# Mutating a nanobody against a glyoxalase-like protein

The target is a glyoxalase-like domain-containing protein from Actinomycetes.

Target sequence: MTSVREFQVTVDCADPQRVARFWADVLGYTVQESGTSCVDPNGVGPRLYFQQVPEGKVVKNRVHLDVRVGTGLVGAERLDALEAECARLVAIGATRVRLLPADDDEESCIVMQDVEGNEFCLD

Starting nanobody, numbered sequentially along the chain: EVQLVESGGGLVQPGRSLTLSCAASGSISDSDYTGWYRQAPGKQRELVAAIYLDGTYYADSVKGRFTISRDNAKNSIYLQMNSLRPEDTALYYCARLKDVSTGEFYWGQGTQVTVSS

The predicted pose of the binder on its target:
């Protein structure tokens, strides 16, 4: 049986406590005591650590934390789930960027930015 | 199991106002995502407004005219609709997110709003 190495995801940001709270809400994660990291309370997914840095974001991020929404849903039911999650996250400071409609290869997804403009998809 | 019952629809003239109400059978808190959807004849159902924690969302077509609110003590969600237009004519549904991970909703039966002279 092949073992796998554990890893964490570190996100550079301006306001780690704000970004940690946002991603904890998105993922159902728990914010840790410092307020600058969040963890899967079930111990399955990786820890997220938010690190304050002085430089701002200049270009689109090339690593995304894409969020599964409505797994197994298709068509109108899938779109309803995506739009609702998008609206929920906008209510707490995310930005809707655009809907990518379904095509022959992919179902629809919504491109968003987190509270500091980091791109991710609801899919 | 949660039941949602809408009320307050009716026939109104353009430019007038209506308040829709949605009574939930279970308790509602700030941590519940709830919203109003509408479906006009022959069209897809669309999200109109939503409320979650202390934030709101509005579709562009209603922003500035409609206001969503929540009264946790009454287990109720409201939609204040001002400056109504014929294109607002639809069956309006209250919805509450059942499970974030699955994207499933509880839906009400709907209340009809008709805007016509």
């Amino acid at each position: 049986m092949t073992s796998v190495r554990e890893f964490q995801v570190t996100v550079d940001c301006a306001d780690p406590q704000r970004v940690a709270r946002f991603w904890a809400d998105v993922l159902g994660y728990t914010v840790q005591e410092s307020g600058t990291s969040c963890v899967d309370p079930n111990g399955v997914g990786p820890r997220l650590y938010f690190q304050q840095v002085p430089e701002g974001k200049v270009v689109k991020n090339r690593v995304h934390l894409d969020v599964r929404v409505g797994t197994g849903l298709v068509g109108a039911e899938r779109l309803d789930a995506l739009e609702a999650e998008c609206a929920r996250l906008v209510a707490i400071g995310a930005t809707r960027v655009r809907l990518l409609p379904a095509d022959d290869d992919e179902e629809s997804c919504i491109v968003m930015q987190d509270v500091e403009g980091n791109e991710f998809c609801l899919d | 199991e949660v039941q949602l019952v809408e009320s307050g629809g009716g026939l109104v003239q353009p430019g007038r106002s209506l308040t829709l109400s949605c009574a939930a059978s279970g308790s509602i808190s700030d941590s519940d995502y709830t919203g109003w959807y509408r479906q006009a004849p022959g069209k897809q159902r669309e999200l109109v407004a939503a409320i979650y924690l202390d934030g709101t969302y509005y579709a562009d077509s209603v922003k500035g005219r409609f206001t969503i609110s929540r009264d946790n003590a009454k287990n109720s969600i409201y939609l204040q609709m001002n400056s109504l237009r014929p294109e607002d004519t639809a069956l309006y549904y209250c919805a509450r997110l059942k499970d974030v991970s699955t994207g499933e909703f509880y839906w009400g039966q709907g209340t009809q709003v008709t805007v016509s002279s």

Every structure and every effect on binding here comes from a prediction model's assessment of the interface, and none has been measured.

## Design 1: S29D/Y57D

With the starting nanobody as the template, what happens when S29D/Y57D puts aspartates into CDR1 and CDR2?

Result: The pair is predicted to weaken binding sharply, so the template stays. Binder S29 has no lasting contact with the target, whereas Y57 rests against A87 and V90 on a target helix. The mutant cannot be placed reliably, which leaves its contacts unknown. A short, charged side chain probably suits that nonpolar patch poorly, though S29D may also contribute.

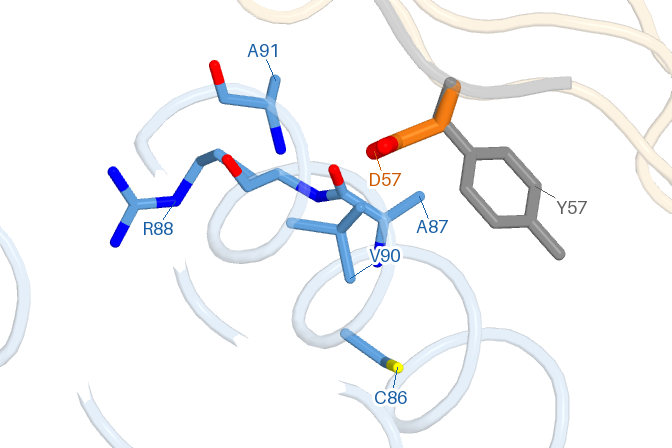
Y57D is overlaid on the template's pose near target A87 and V90, with the old side chain gray, the new one orange and target residues blue. Dashes in these pictures mark polar contacts in a single prediction; the text counts only contacts that most of the models share.

## Design 2: Y57D/S101K

How does Y57D fare when paired with S101K in CDR3?

Result: This design ranks far worse than the template and is dropped. Binder S101 only grazes target G70 beforehand, and no dependable complex emerges afterward. Y57D is common to both designs so far, making loss of the ring against target A87 and V90 the likely cause, although neither design isolates it.

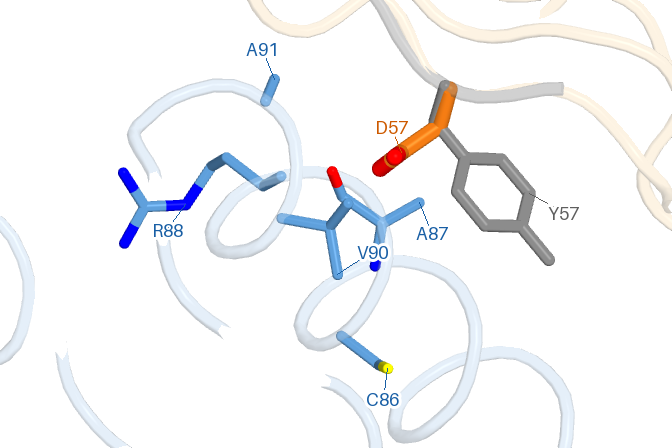
Y57D is laid onto the template's pose beside target A87, V90 and A91.

## Design 3: E104K

What does reversing a charge in CDR3 with E104K do?

Result: The modelled interaction gets stronger, and this design becomes the template. Binder E104 makes no consistent contact, but K104 forms a salt bridge with target E77. With target D80 and E83 also along this stretch, a positive side chain plausibly fits the acidic surroundings better than a negative one.

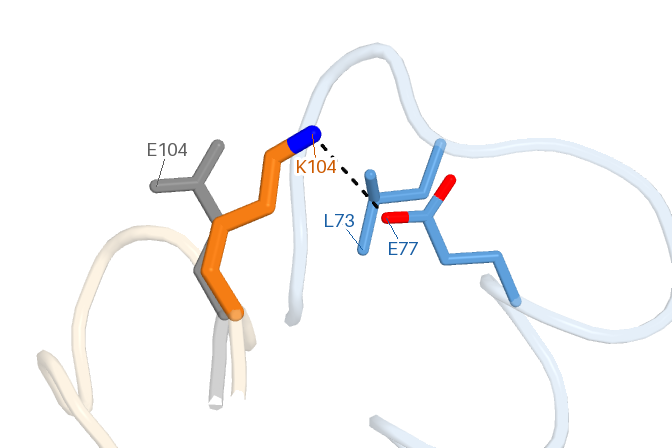
E104K is shown with target L73 and E77.

## Design 4: Y52H/T56S

Y52H/T56S keeps a ring at one CDR2 position and a hydroxyl at the other. How does it compare?

Result: It is far inferior by the score, and the template is kept. Binder Y52 hydrogen-bonds to target D25 and R88 while pressing against both and against I92. Binder T56 merely brushes target A91. The mutant's placement is uncertain, but histidine may be too short to reproduce tyrosine's contacts. Any effect of T56S cannot be separated out.

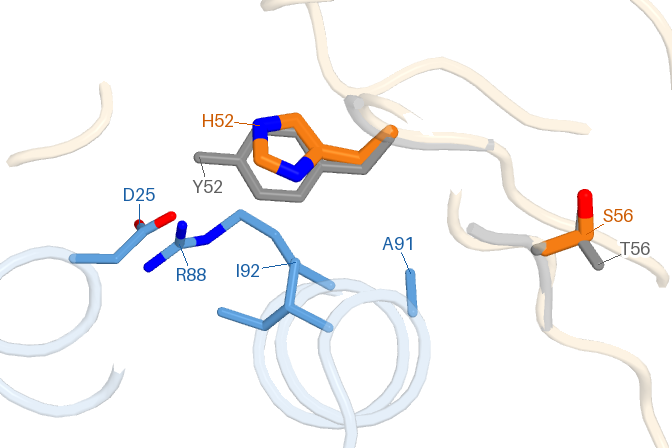
Y52H and T56S are overlaid on the template's pose with target D25, R88, A91 and I92.

## Design 5: Y52M/F105L

What if Y52M/F105L exchanges two aromatic rings for flexible, nonpolar side chains?

Result: Predicted binding weakens greatly, so the design is set aside. In the template, binder F105 lies against target D80 and A84, and Y52 links target D25 and R88. The mutant gives no trustworthy arrangement to inspect. Methionine lacks tyrosine's hydrogen-bonding hydroxyl, which could explain the drop, but this pair alone cannot say which mutation is responsible.

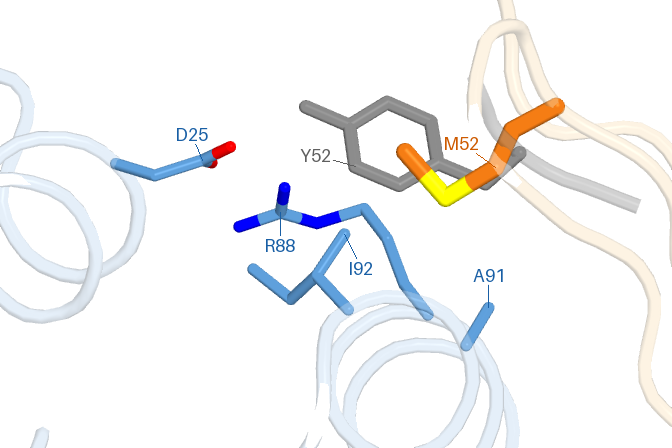
Y52M is shown among target D25, R88, A91 and I92.

## Design 6: V100W

How does the interface respond when V100W adds a large ring to CDR3?

Result: The design ranks worse, and valine stays. Binder V100 sits against target R88, while W100 lies against target L27 and G28 instead. The bulky indole may not fit where valine does, and its new contacts apparently fail to compensate.

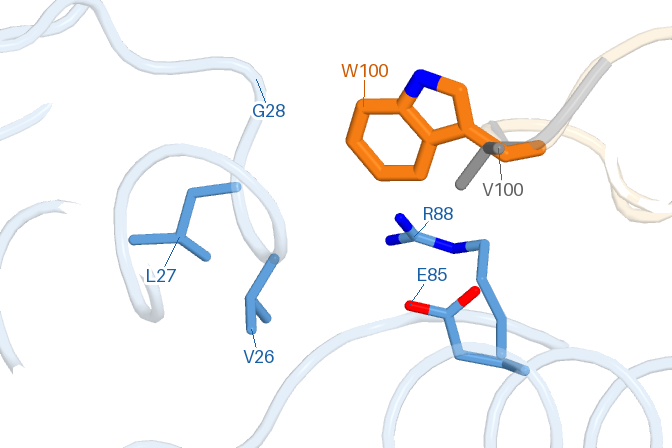
V100W appears with target L27, G28 and R88.

## Design 7: T102H/F105D

What follows from T102H/F105D, which brings a histidine and an aspartate into CDR3?

Result: The modelled interaction gets much weaker, leaving the template unchanged. Binder T102 only skims target G70 and L73, whereas F105 covers target D80 and A84. The mutant has no reliable docking position. Aspartate at 105 would remove nonpolar surface and bring a negative charge toward target D80, a plausible penalty, though T102H is not tested separately.

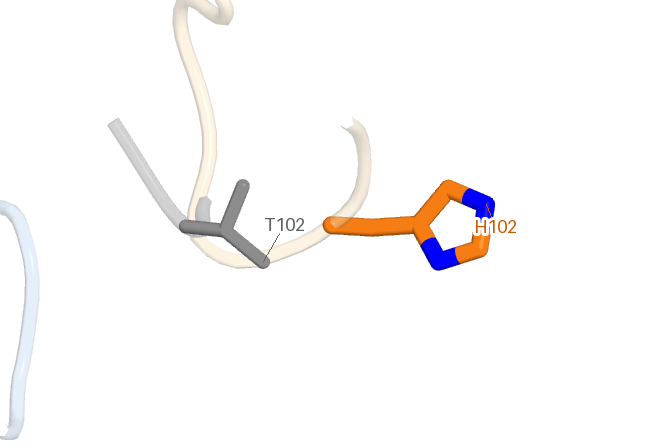
T102H is laid onto the template's pose, with no target residue near enough to draw.

## Design 8: S101R/F105L

Where does S101R/F105L land, with a longer side chain at 101 and a smaller one at 105?

Result: It is predicted to strengthen binding, and both mutations join E104K in the template. Binder S101 has only glancing contact with target G70 and T71. R101 hydrogen-bonds to the backbone of target D25 and leans on G28, despite approaching the like charge of target R88. Binder L105 retains the contacts with target D80 and A84.

Elsewhere, binder W107 comes to rest on target D80, and the salt bridge from binder K104 to target E77 disappears. Neither mutation can take sole credit. Since leucine is acceptable at 105 here, Y52M looks like the main problem in design 5.

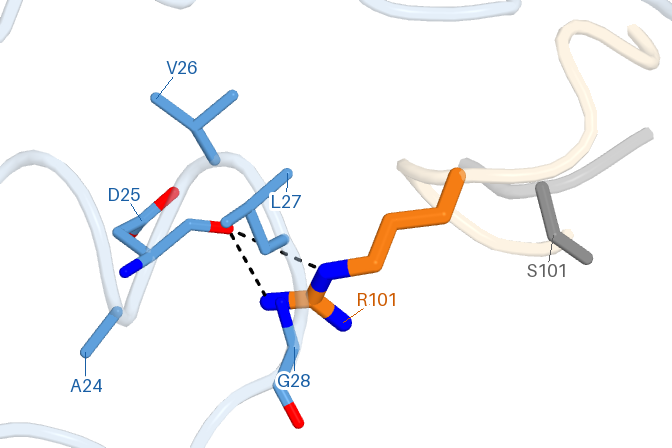
S101R is shown beside the target stretch from A24 to G28.

## Design 9: Y33L

What does Y33L do by replacing a CDR1 tyrosine with leucine?

Result: This design is superior by the score and becomes the template. Binder Y33 contacts target A84, A87 and R88, and L33 keeps A84 and R88. Binder Q44, in the framework, also gains contact with target L79. The smaller side chain may let the nanobody settle more comfortably along the helix.

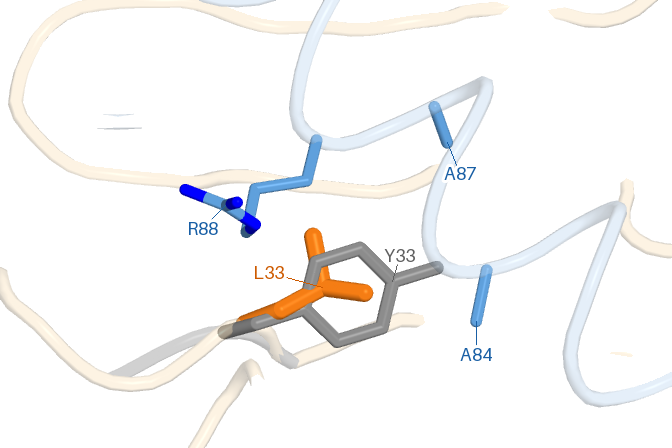
Y33L is shown against target A84, A87 and R88.

## Design 10: T56E

Does adding a negative charge to CDR2 with T56E change the ranking?

Result: The design ranks about the same, so the template keeps threonine. Binder T56 lightly touches target V90 and A91, and E56 just reaches A91. This position seems too peripheral for the new charge to matter much.

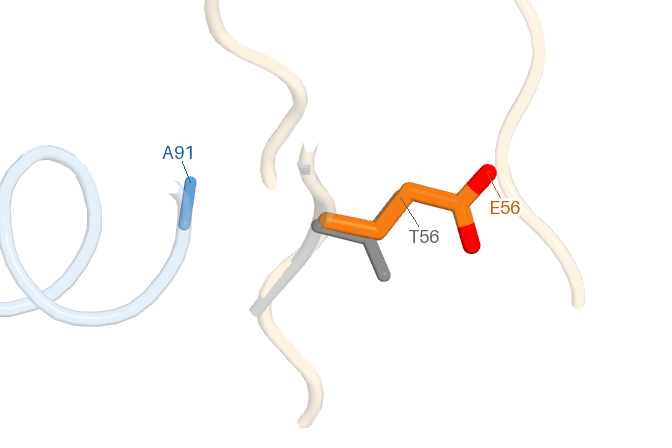
T56E is shown near target A91.

## Design 11: Y52D/R101I

What happens when Y52D/R101I makes one position acidic and another nonpolar?

Result: Binding is predicted to weaken severely, and neither mutation is kept. Binder Y52 hydrogen-bonds to target D25 and R88 and also lies against A91 and I92. In this template, binder R101 adds a salt bridge with target D25 to its backbone hydrogen bond.

The mutant cannot be positioned with confidence. Aspartate at 52 would give up the ring's packing and might repel target D25, while isoleucine at 101 cannot make arginine's polar contacts. Either change could contribute.

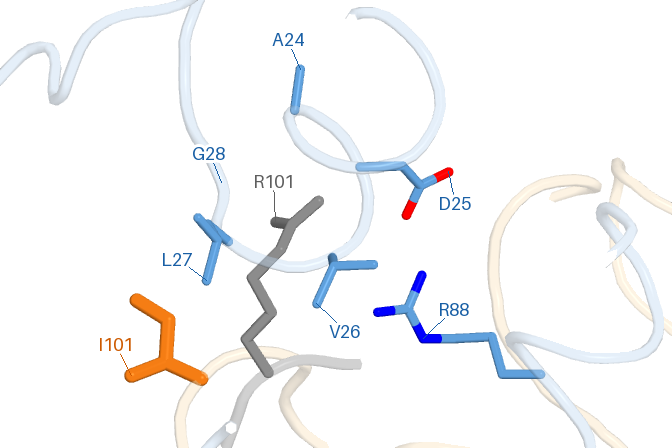
R101I is overlaid on the template's pose near target D25, G28 and R88.

## Design 12: R101N

How does R101N, a shorter and neutral replacement, fare on its own?

Result: Predicted binding is essentially unchanged, and the template retains arginine. Binder N101 gives up the contacts with target D25 and G28 and only grazes G70 and T71. Those losses do not explain a level outcome, although relief of repulsion from target R88 may offset them. Arginine appears dispensable, which points toward Y52D in design 11.

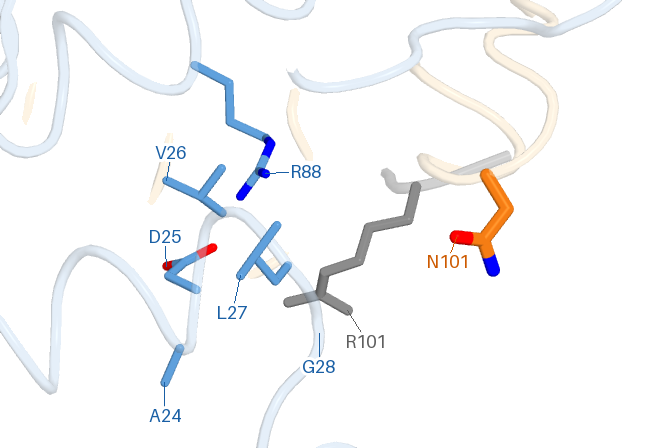
R101N is shown with target D25, G28 and R88.

## Design 13: Y52W

What does a larger aromatic ring do in Y52W?

Result: The modelled interaction gets weaker, so tyrosine stays. Binder W52 still presses against target D25, R88 and I92, but loses the hydrogen bonds to D25 and R88 and the contact with A91. Together with the designs carrying histidine, methionine and aspartate here, this suggests that the site prefers tyrosine's combination of ring shape and hydroxyl.

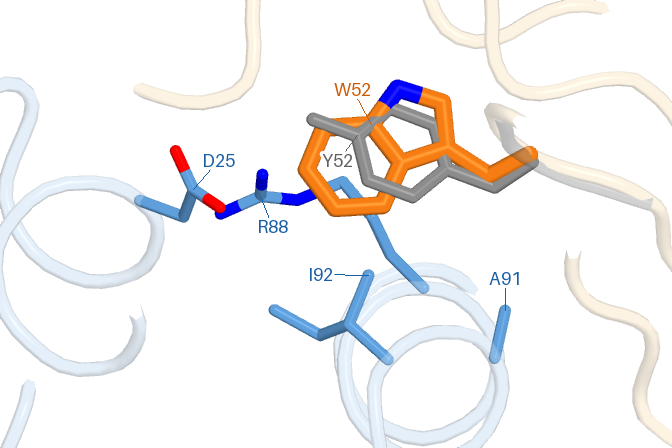
Y52W is shown among target D25, R88, A91 and I92.

## Design 14: L53F/R101Y

How does L53F/R101Y compare, with a new ring in both CDR2 and CDR3?

Result: It is roughly level by the score and does not replace the template. Binder L53 has slight contact with target D25 and I92, and F53 has none that persists. Binder Y101 lacks arginine's salt bridge, but hydrogen-bonds to the backbone of target D25 and G28 and lies along D25, L27 and G28. Gains and losses may cancel, or both positions may simply be tolerant.

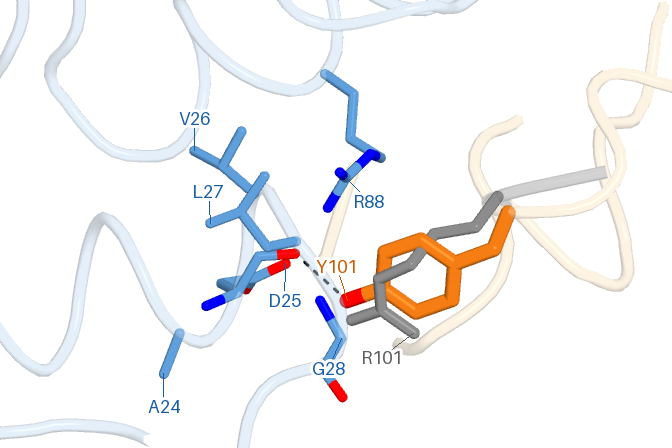
R101Y appears beside target D25, L27, G28 and R88.

## Design 15: V100R

What comes of V100R, which places a second arginine next to binder R101?

Result: The modelled interaction holds about steady, and valine is retained. Binder R100 preserves the contact with target R88 and adds a salt bridge and a backbone hydrogen bond to target D25. Repulsion from R88 may cancel those gains. Unlike tryptophan at 100, arginine stays against target R88, which may be why it is tolerated.

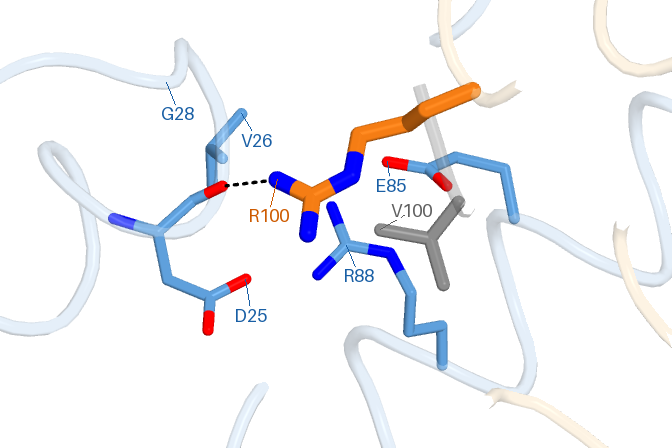
V100R is shown with target D25, E85 and R88.

## Design 16: Y57I

What happens when Y57I swaps the ring for a branched, nonpolar side chain?

Result: The design ranks far worse, and the template stands. Binder I57 still meets target A87 and V90, so the local contacts do not explain the drop. Farther away, binder Y37 loses its packing and backbone hydrogen bond with target D80, and binder Q44 leaves target L79. Tyrosine at 57 may help hold the nanobody at an angle that lets its framework reach the helix.

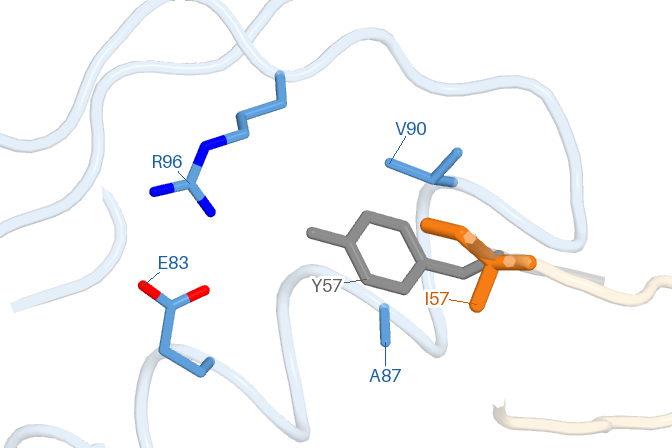
Y57I is shown with target E83, A87, V90 and R96.

## The design carrying Y33L/S101R/E104K/F105L

Design 9 is the best of the series. It ranks far better than the starting nanobody, and its interface is predicted with confidence.

Final sequence: EVQLVESGGGLVQPGRSLTLSCAASGSISDSDLTGWYRQAPGKQRELVAAIYLDGTYYADSVKGRFTISRDNAKNSIYLQMNSLRPEDTALYYCARLKDVRTGKLYWGQGTQVTVSS

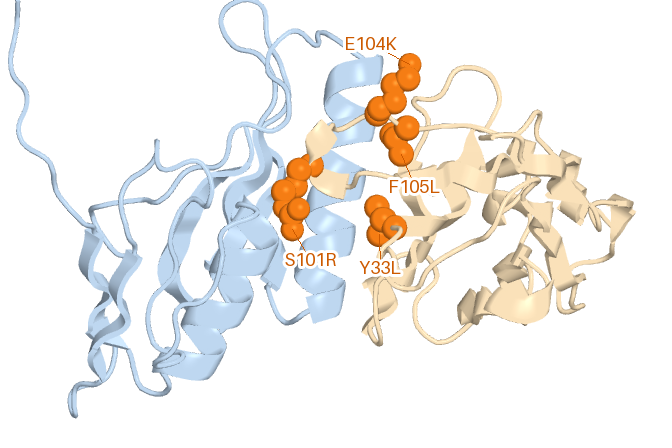
The whole final complex shows the target in pale blue and the binder in pale orange, with the side chains of Y33L/S101R/E104K/F105L as orange spheres.

## What does this target want from a binder?

The predictions favor a binder that lies along the target helix from L79 to I92 and also reaches target D25. The clearest preferences are for tyrosine at binder position 52, hydrogen-bonding to target D25 and R88, and at 57, covering target A87 and V90.

Leucines at binder positions 33 and 105 suit the surface around target A84, although only Y33L is tested alone. The binder's framework also takes part: Y37, R45 and W107 engage target D80, with R45 forming a salt bridge, while Q44 and L47 meet target L79 and E83, respectively.

CDR3 allows more freedom. Valine or arginine serves at 100, and designs with arginine, asparagine or tyrosine at 101 rank alike. Lysine is favored over glutamate at 104 where tested, though its salt bridge is absent from the final model.

The predictions argue against replacing the tyrosine at 52 or 57, and against tryptophan at 100. Aspartate at 52, 57 or 105 also looks unfavorable, although that evidence comes only from paired mutations.